Designing a minibinder against a Chitinophagaceae lipocalin-like protein

The target is a lipocalin-like domain-containing protein from Chitinophagaceae, or possibly one domain of it.

Target sequence: MKKTLFLMMFAATAFMACNKNEGKPTSESVGKVLQQKTWRMTIYFDDGNDKLTNYTGYAFTFSANNSVMAVRNFVTKYGSWKDSMITDTVTKTKVASFYMDFGNEKPFRDLNKNWEIVTKDTKSIHLRQKDKPVNPYDEIYFNLNY

Starting binder sequence: SLEEMEAMLEEMIEKVEERMREIRAQMEQNPGTEAGEQLFAEEEKDIEIYRELKKMKNAVLKLMKAAAAQ

Here is the predicted structure of the unmutated complex.
Amino acid sequence: MKKTLFLMMFAATAFMACNKNEGKPTSESVGKVLQQKTWRMTIYFDDGNDKLTNYTGYAFTFSANNSVMAVRNFVTKYGSWKDSMITDTVTKTKVASFYMDFGNEKPFRDLNKNWEIVTKDTKSIHLRQKDKPVNPYDEIYFNLNY
Amino acid sequence: SLEEMEAMLEEMIEKVEERMREIRAQMEQNPGTEAGEQLFAEEEKDIEIYRELKKMKNAVLKLMKAAAAQ
């Protein structure tokens, strides 16, 4: 509880320093953005549970041949990705979707789904599971790996 | 109440998300600059705040679901 209260106070302080500048999403597809750099996962929620530690230390590299590698030390996890436009059955409009498939081994099997692109820019990608539209959402952030 | 806590956490989360979007937009306008590096560090702090707020909100949602099942 003390940590929770402290974070709320810290968040309120950061909130009052709000910047009036508004950002714009990049026009490139999420697949094009991901291919330009190596990425690290900075947030991962699975059914409301913070499971980021399952993926800490992995550097993700997305390639033009639709492959993805996640490398930590001498461990490599291989997968595939797909960047597509799909029709939203409710709105009947085309929306961007990002698919990953790392095979059947946990914990990377848990990433095997279609992800809705919440935000994308050259340094951060925010994904949310499209097929689970209620809280708590499944969510991923990828940030540049320095 | 749990409902009041959930609403407050949702508002705080929305504000942090908005701030992170603003920071990212400024970084895109300042590629490869010292200002961009400072903005990156600011976003890293906001990512941690967002993560902790989401953990708190998810805990409240689970308690609300448990209470409704009684």

Nothing here has been tested at the bench: all structures and effects on binding are computed predictions.

Variant 1. What does E43F, in the binder's second helix, do to the starting design? Result: The variant scores far above it and becomes the parent, the design on which further changes are made. Glu43 only grazes the target's Asn143, whereas Phe43 rests against Ser124 on a target strand. The binder also repositions, bringing its Met20 against the target's Tyr141 and its Phe40 against the target's Asn143 and Leu144. The gain may owe as much to this new seating as to the ring's own contact.

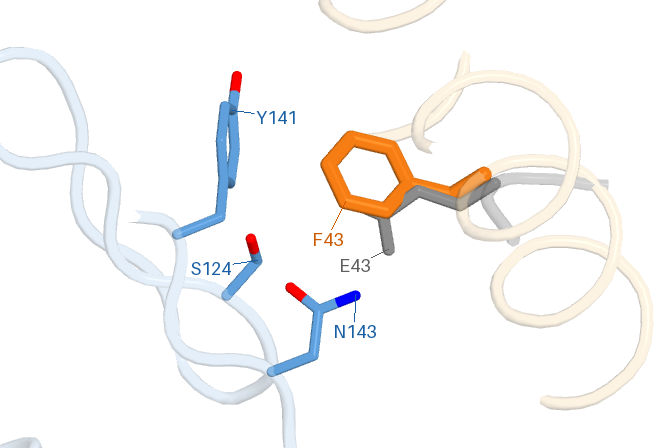
E43F, with the old side chain in gray, the new one in orange, and target residues Ser124, Tyr141 and Asn143 in blue. These views use one predicted model apiece and draw its polar contacts as dashes; the description keeps to bonds found in a majority of the models.

Variant 2. How does I47T, one turn further along that helix, compare with the parent? Result: It scores below the parent, which stays in place. Ile47 lies against the target's Ile43 and Tyr141, both strand residues, while Thr47 keeps only the Ile43 contact. Threonine is smaller and more polar, so it probably covers this hydrophobic patch less well.

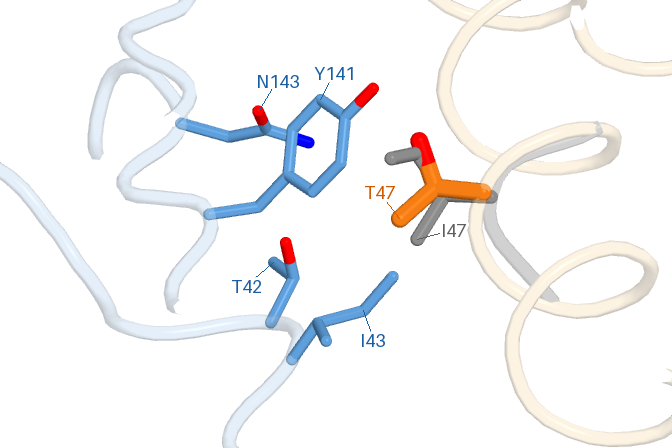
I47T beside the target's Thr42, Ile43, Tyr141 and Asn143.

Variant 3. What follows from reversing a second-helix charge with E44R? Result: The score falls far below the parent's, and the change is dropped. Glu44 forms a salt bridge with the target's Arg40 and a hydrogen bond with its Asn143. With Arg44, the binder cannot be placed reliably, so its contacts are unknown. Repulsion between the arginines, on top of the lost salt bridge, is a plausible cause.

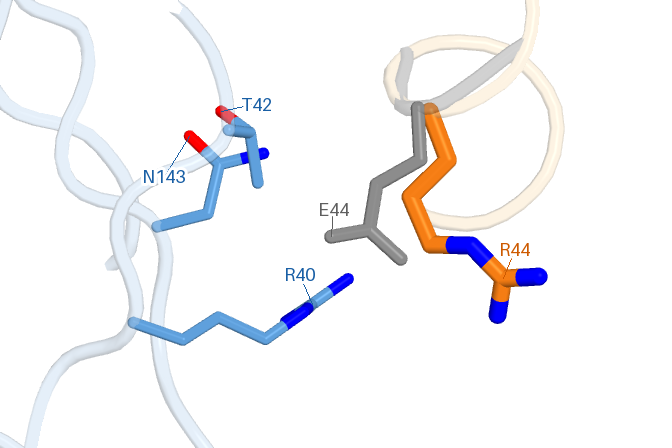
E44R overlaid on the parent's pose, with the target's Arg40, Thr42 and Asn143.

Variant 4. How does E37Q, which swaps an acid for its amide in the second helix, fare? Result: This variant scores below the parent and is set aside. Glu37 reaches target loop residues, pairing with the charge of Lys123 and hydrogen bonding to Tyr146. Gln37 makes no lasting contact with the target. Since the side chains are so alike in shape, the negative charge is probably what matters.

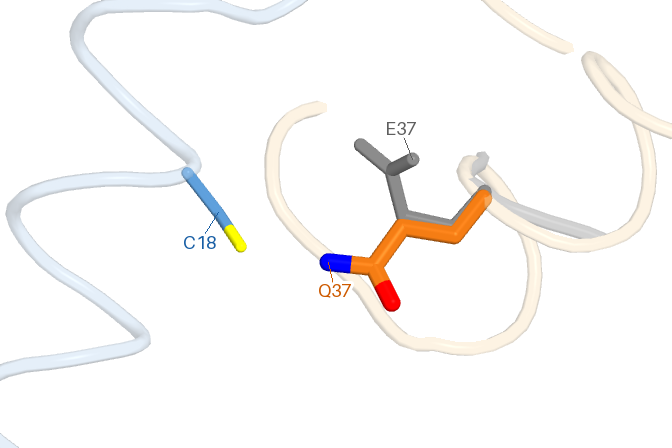
E37Q with the parent overlaid on the variant's pose, and the target's Cys18.

Variant 5. What happens when I47L replaces isoleucine with its isomer? Result: The variant scores about level with the parent and is not adopted. Leu47 touches the target's Ile43 and Tyr141 just as Ile47 does, and the binder's Met27 picks up a contact with the target's Lys123. Size and hydrophobicity seem to count for more here than where the side chain branches.

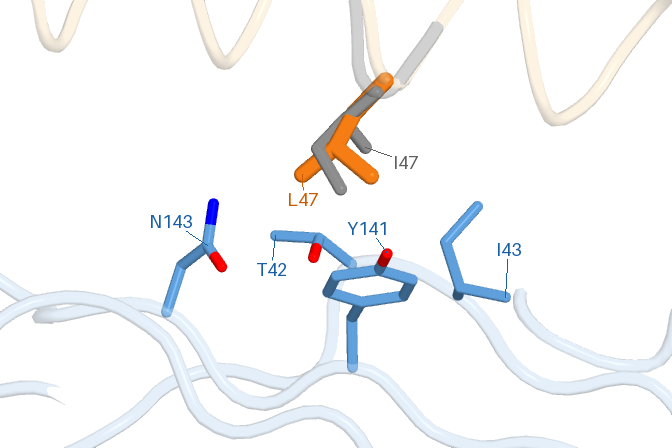
I47L with the target's Thr42, Ile43, Tyr141 and Asn143.

Variant 6. What is the effect of K57E, a charge reversal later in the second helix? Result: The score hardly moves, and the parent is retained. Lys57 only brushes Asn135 in a target loop, while Glu57 hydrogen bonds to it. A bond of this kind may gain little if it merely replaces bonds that both partners would otherwise make with water.

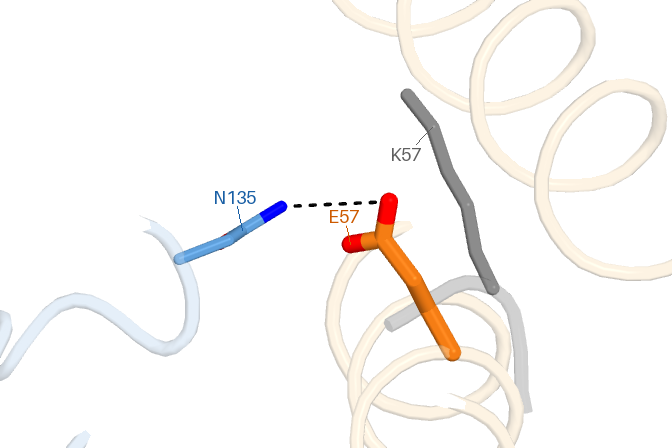
K57E next to the target's Asn135.

Variant 7. How does the design respond to L61Y, toward the end of the second helix? Result: It scores much the same as the parent, so Leu61 stays. The leucine's light touch on the target's Asn135 gives way to a tyrosine with no consistent contact. Elsewhere, the binder's Met27 meets the target's Lys123 and its Asn58 hydrogen bonds to the target's Asn49, while its Arg51 loses contact with the target's Phe45. These differences may offset one another, or each may be minor.

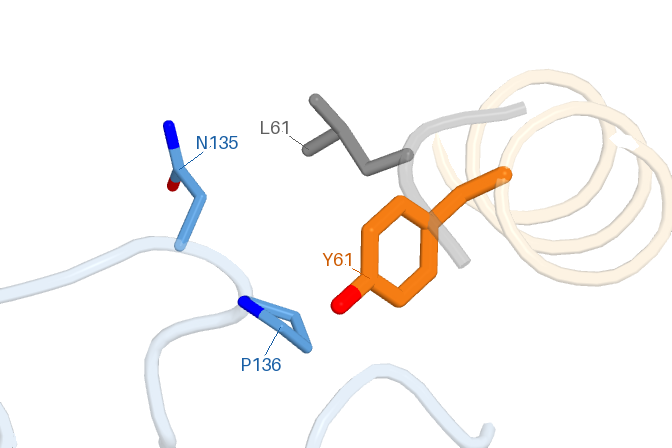
L61Y near the target's Asn135 and Pro136.

Variant 8. What does M20I do in the binder's first helix? Result: It scores below the parent and is discarded. Met20 sits against the ring of the target's Tyr141, which Ile20 scarcely reaches. The binder's Met27 gains a contact with the target's Lys123, and its Lys55 a salt bridge with the target's Asp50, but these do not make up the difference. Methionine's longer, flexible chain probably spans the gap better than branched isoleucine.

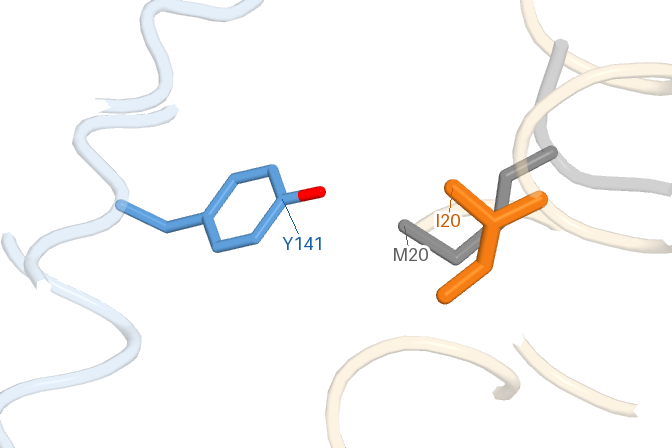
M20I beside the target's Tyr141.

Variant 9. How does K57L, a nonpolar substitution in the second helix, compare? Result: It scores above the parent and takes over that role, carrying E43F and K57L forward. Where Lys57 only skims the target's Asn135, Leu57 settles against it. Given that glutamate's hydrogen bond makes little difference, close nonpolar contact seems the more useful way to meet this loop. Leucine's preference for helices may also help.

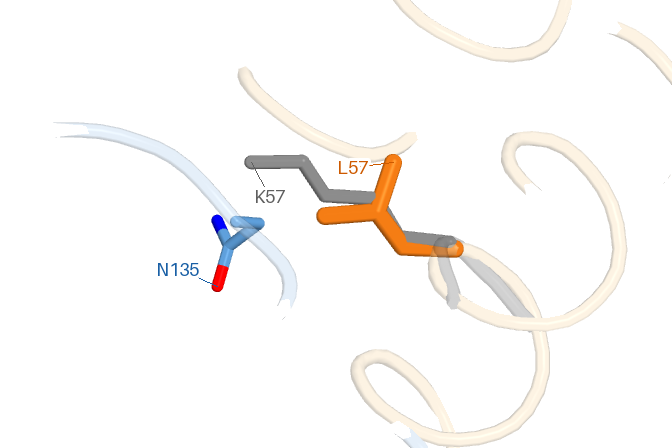
K57L next to the target's Asn135.

Variant 10. What comes of putting an aromatic ring on the first helix with E17F? Result: The variant lands far below the parent and is rejected. Glu17 has no persistent target contact, while Phe17 lies against His126 on a target strand. The binder moves as well: its Glu28 meets the target's Thr122, and its Ile47 leaves the target's Thr42. The ring may win its contact at the expense of a better overall fit.

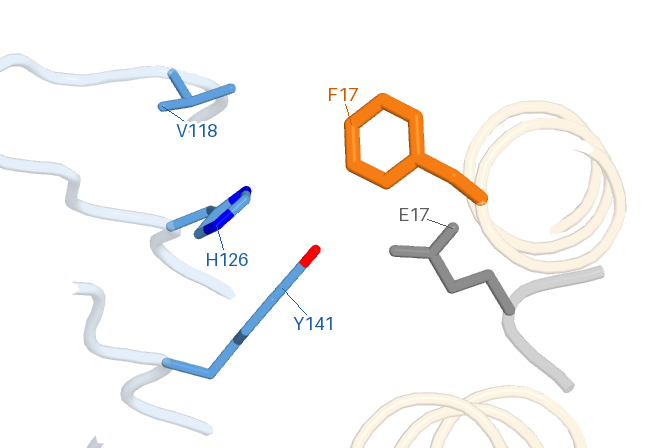
E17F with the target's Val118, His126 and Tyr141.

Variant 11. Where does Y50L, in the middle of the second helix, leave the design? Result: Far below the parent, which keeps Tyr50. The tyrosine lies against the target's Ile43 and Glu139 and hydrogen bonds to the latter. Leu50 touches the target's Ile43 and Tyr141 but has no hydroxyl to offer. The binder shifts, so that its Met20 loses the target's Tyr141, and its Phe40 and Glu44 both lose the target's Asn143. Tyrosine's ring and hydroxyl together appear to hold the helix in register.

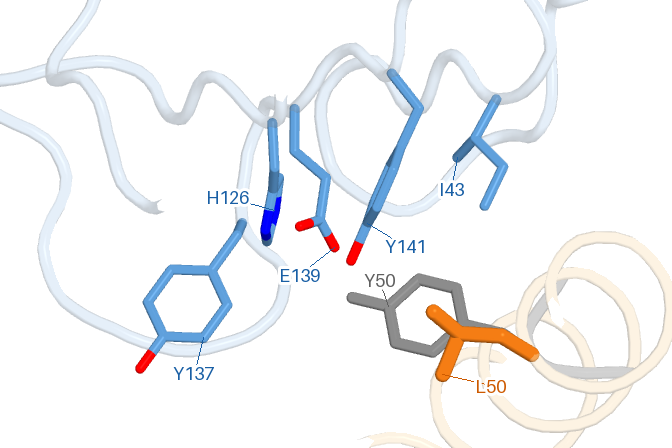
Y50L among the target's Ile43, His126, Tyr137, Glu139 and Tyr141.

Variant 12. What does K55R, an exchange of basic residues in the second helix, do? Result: The variant and parent score about alike, and Lys55 remains. Both side chains lie along the target's Phe45 and Asp50, and arginine adds a salt bridge to Asp50, while the binder's Ile47 loses the target's Thr42. The extra bridge may add little because the binder's Arg51 already pairs with that aspartate.

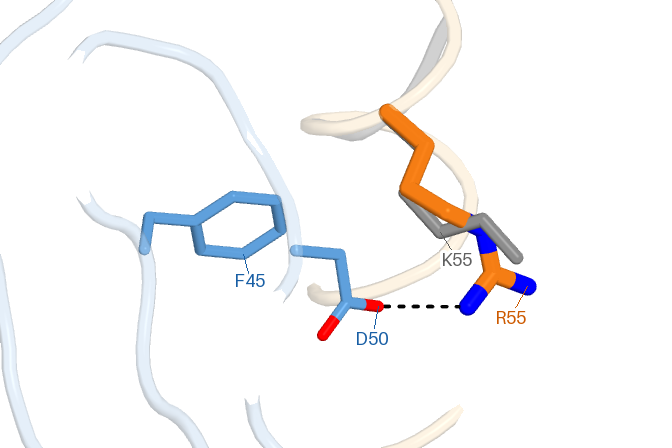
K55R with the target's Phe45 and Asp50.

Variant 13. How does a first-helix charge reversal, R21E, fare? Result: It scores neither clearly above nor clearly below the parent, and is not kept. Neither Arg21 nor Glu21 holds a contact with the target, which probably explains why either charge is tolerated.

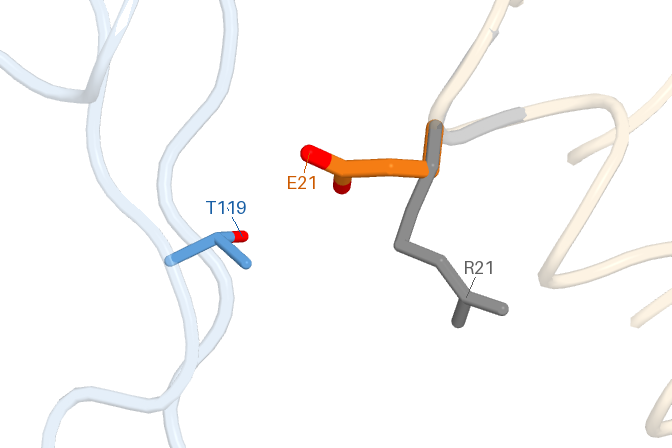
R21E with the parent overlaid on the variant's pose, and the target's Thr119.

Variant 14. What does I47L do now that the parent carries Leu57? Result: Again the scores are about even, and Ile47 stays. In this parent, isoleucine touches the target's Thr42 as well as its Ile43 and Tyr141. Leucine gives up Thr42 and keeps the others, suggesting that Ile43 and Tyr141 are the partners that matter most.

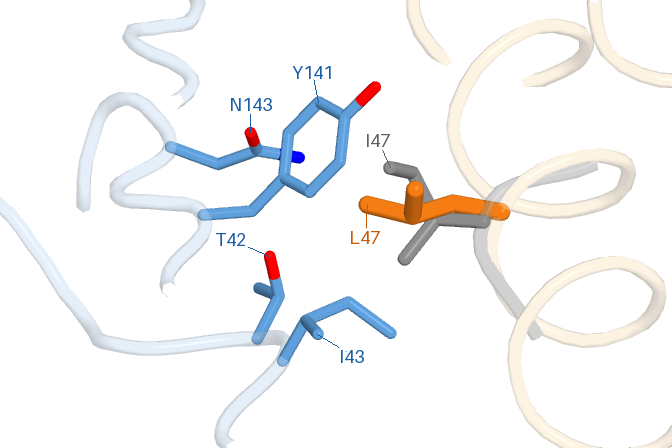
I47L with the parent overlaid on the variant's pose, and the target's Thr42, Ile43, Tyr141 and Asn143.

Variant 15. What is the effect of L61I, late in the second helix? Result: The score stays close to the parent's, and the change is left out. Leu61 rests on the target's Asn135, and Ile61 extends that contact to the neighboring Pro136. With leucine, isoleucine and tyrosine all faring similarly, this position seems to contribute little.

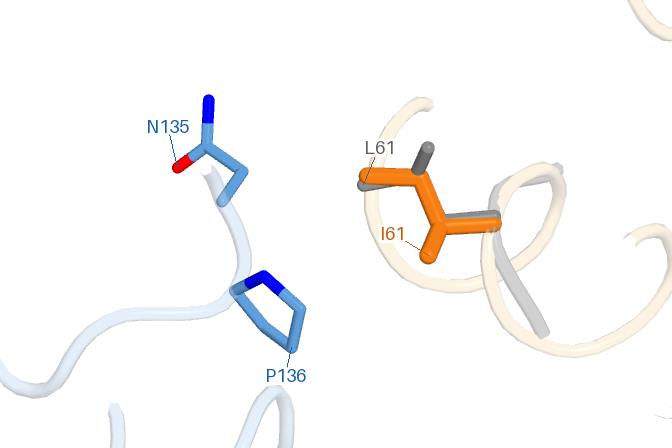
L61I near the target's Asn135 and Pro136.

Variant 16. How does E44Q, which keeps the side chain's shape but removes its charge, compare? Result: It scores far below the parent and is dropped. Glu44's salt bridge to the target's Arg40 and hydrogen bond to its Asn143 dwindle to glancing contacts with Gln44. The binder's Phe40 also loses that asparagine. The carboxylate appears to anchor this stretch of helix in a way an amide cannot.

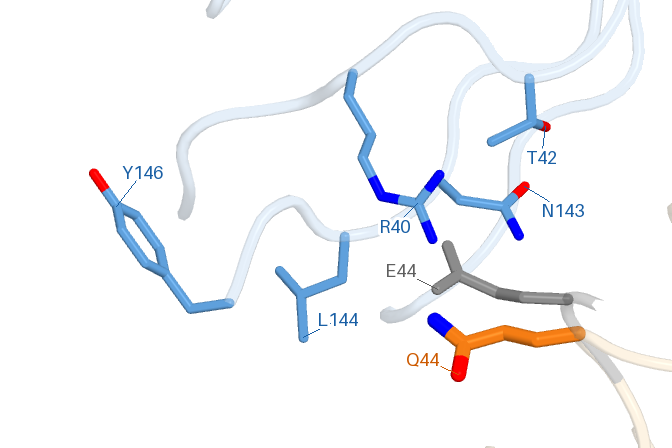
E44Q with the target's Arg40, Thr42, Asn143, Leu144 and Tyr146.

Variant 17. What about a hydrophobic residue at the same position, E44L? Result: This variant scores below the parent, so Glu44 is retained. Leu44 lies against the target's Asn143, but the hydrogen bond to it and the salt bridge to the target's Arg40 are gone, and the binder's Ile47 loses the target's Thr42. The setback is smaller than with glutamine or arginine, perhaps because nonpolar contact partly makes up for the missing acid.

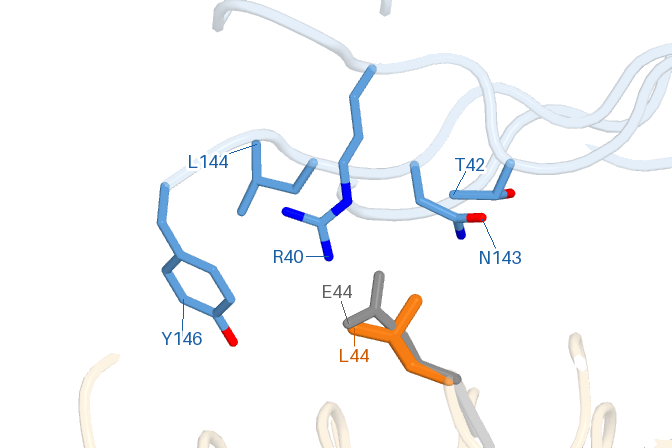
E44L with the target's Arg40, Thr42, Asn143, Leu144 and Tyr146.

Variant 18. What happens when F40D trades a second-helix ring for an acid? Result: The score comes in below the parent's, and Phe40 stays. The phenylalanine nestles among the target's Lys123, Asn143, Leu144 and Tyr146. Asp40 instead forms a salt bridge with that lysine and a hydrogen bond with that tyrosine, while the binder's Ile47 loses the target's Thr42. These polar links evidently do not replace the surface that the ring covers.

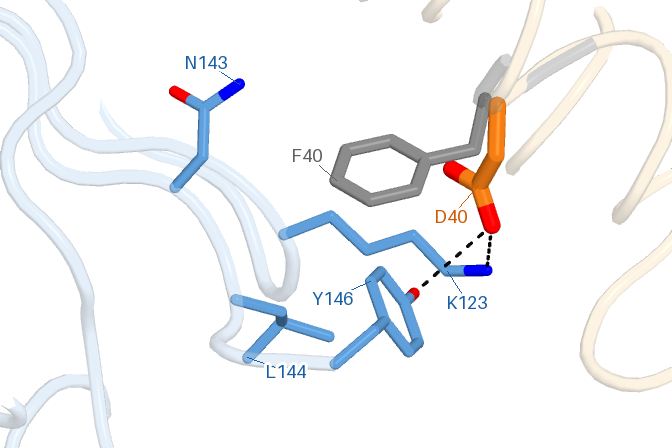
F40D among the target's Lys123, Asn143, Leu144 and Tyr146.

Variant 19. How does a much larger side chain, introduced by I47W, fare in the second helix? Result: It scores far below the parent and is not carried forward. Ile47 fits against the target's Thr42, Ile43 and Tyr141, but with Trp47 no dependable bound arrangement emerges. There are no new contacts to interpret, though tryptophan may simply be too bulky for a space that suits isoleucine and leucine.

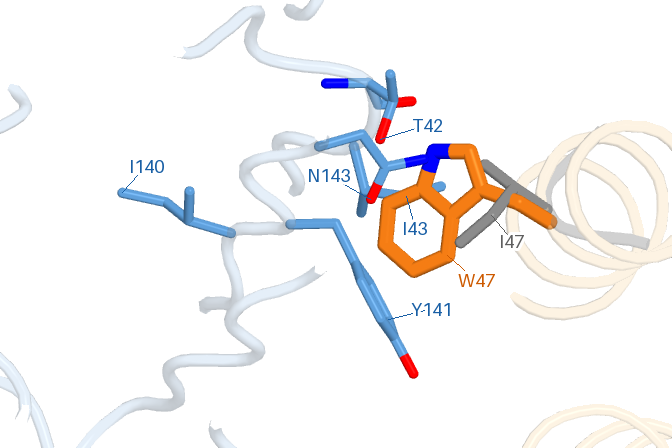
I47W overlaid on the parent's pose, with the target's Thr42, Ile43, Ile140, Tyr141 and Asn143.

The best design overall is variant 9, which combines E43F and K57L. It scores far above the starting design, and its interface is predicted with confidence.

Final binder sequence: SLEEMEAMLEEMIEKVEERMREIRAQMEQNPGTEAGEQLFAEFEKDIEIYRELKKMLNAVLKLMKAAAAQ

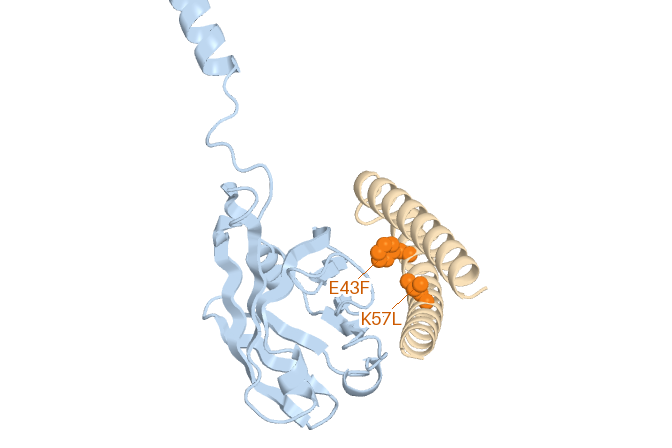
The final complex, with the target in pale blue, the binder in pale orange, and the side chains changed by E43F and K57L as orange spheres.

For this target, the predictions favor a helix that lays well-fitted hydrophobic side chains across the strands. On the binder, that means phenylalanine at 40 and 43, isoleucine or leucine at 47 against the target's Ile43 and Tyr141, and methionine at 20 reaching the same tyrosine from the first helix. Leucine at 57 is favored against the target's Asn135 loop.

The favored polar anchors are the binder's Glu44 opposite the target's Arg40 and Asn143, its Glu37 opposite the target's Lys123, and its Tyr50 bonded to the target's Glu139. The binder's Arg24, Arg51 and Lys54 also form modelled salt bridges with the target's Asp121, Asp50 and Glu139, respectively, though no variant tests them. Binder positions 21, 55 and 61 tolerate the substitutions tried.

The predictions argue against removing the negative charge at binder positions 37 or 44, giving up the rings at 40 or 50, shortening the side chain at 20, putting a small polar or very bulky residue at 47, or adding phenylalanine at 17. An extra contact alone does not ensure better predicted binding; it appears to help only when the rest of the interface stays well seated.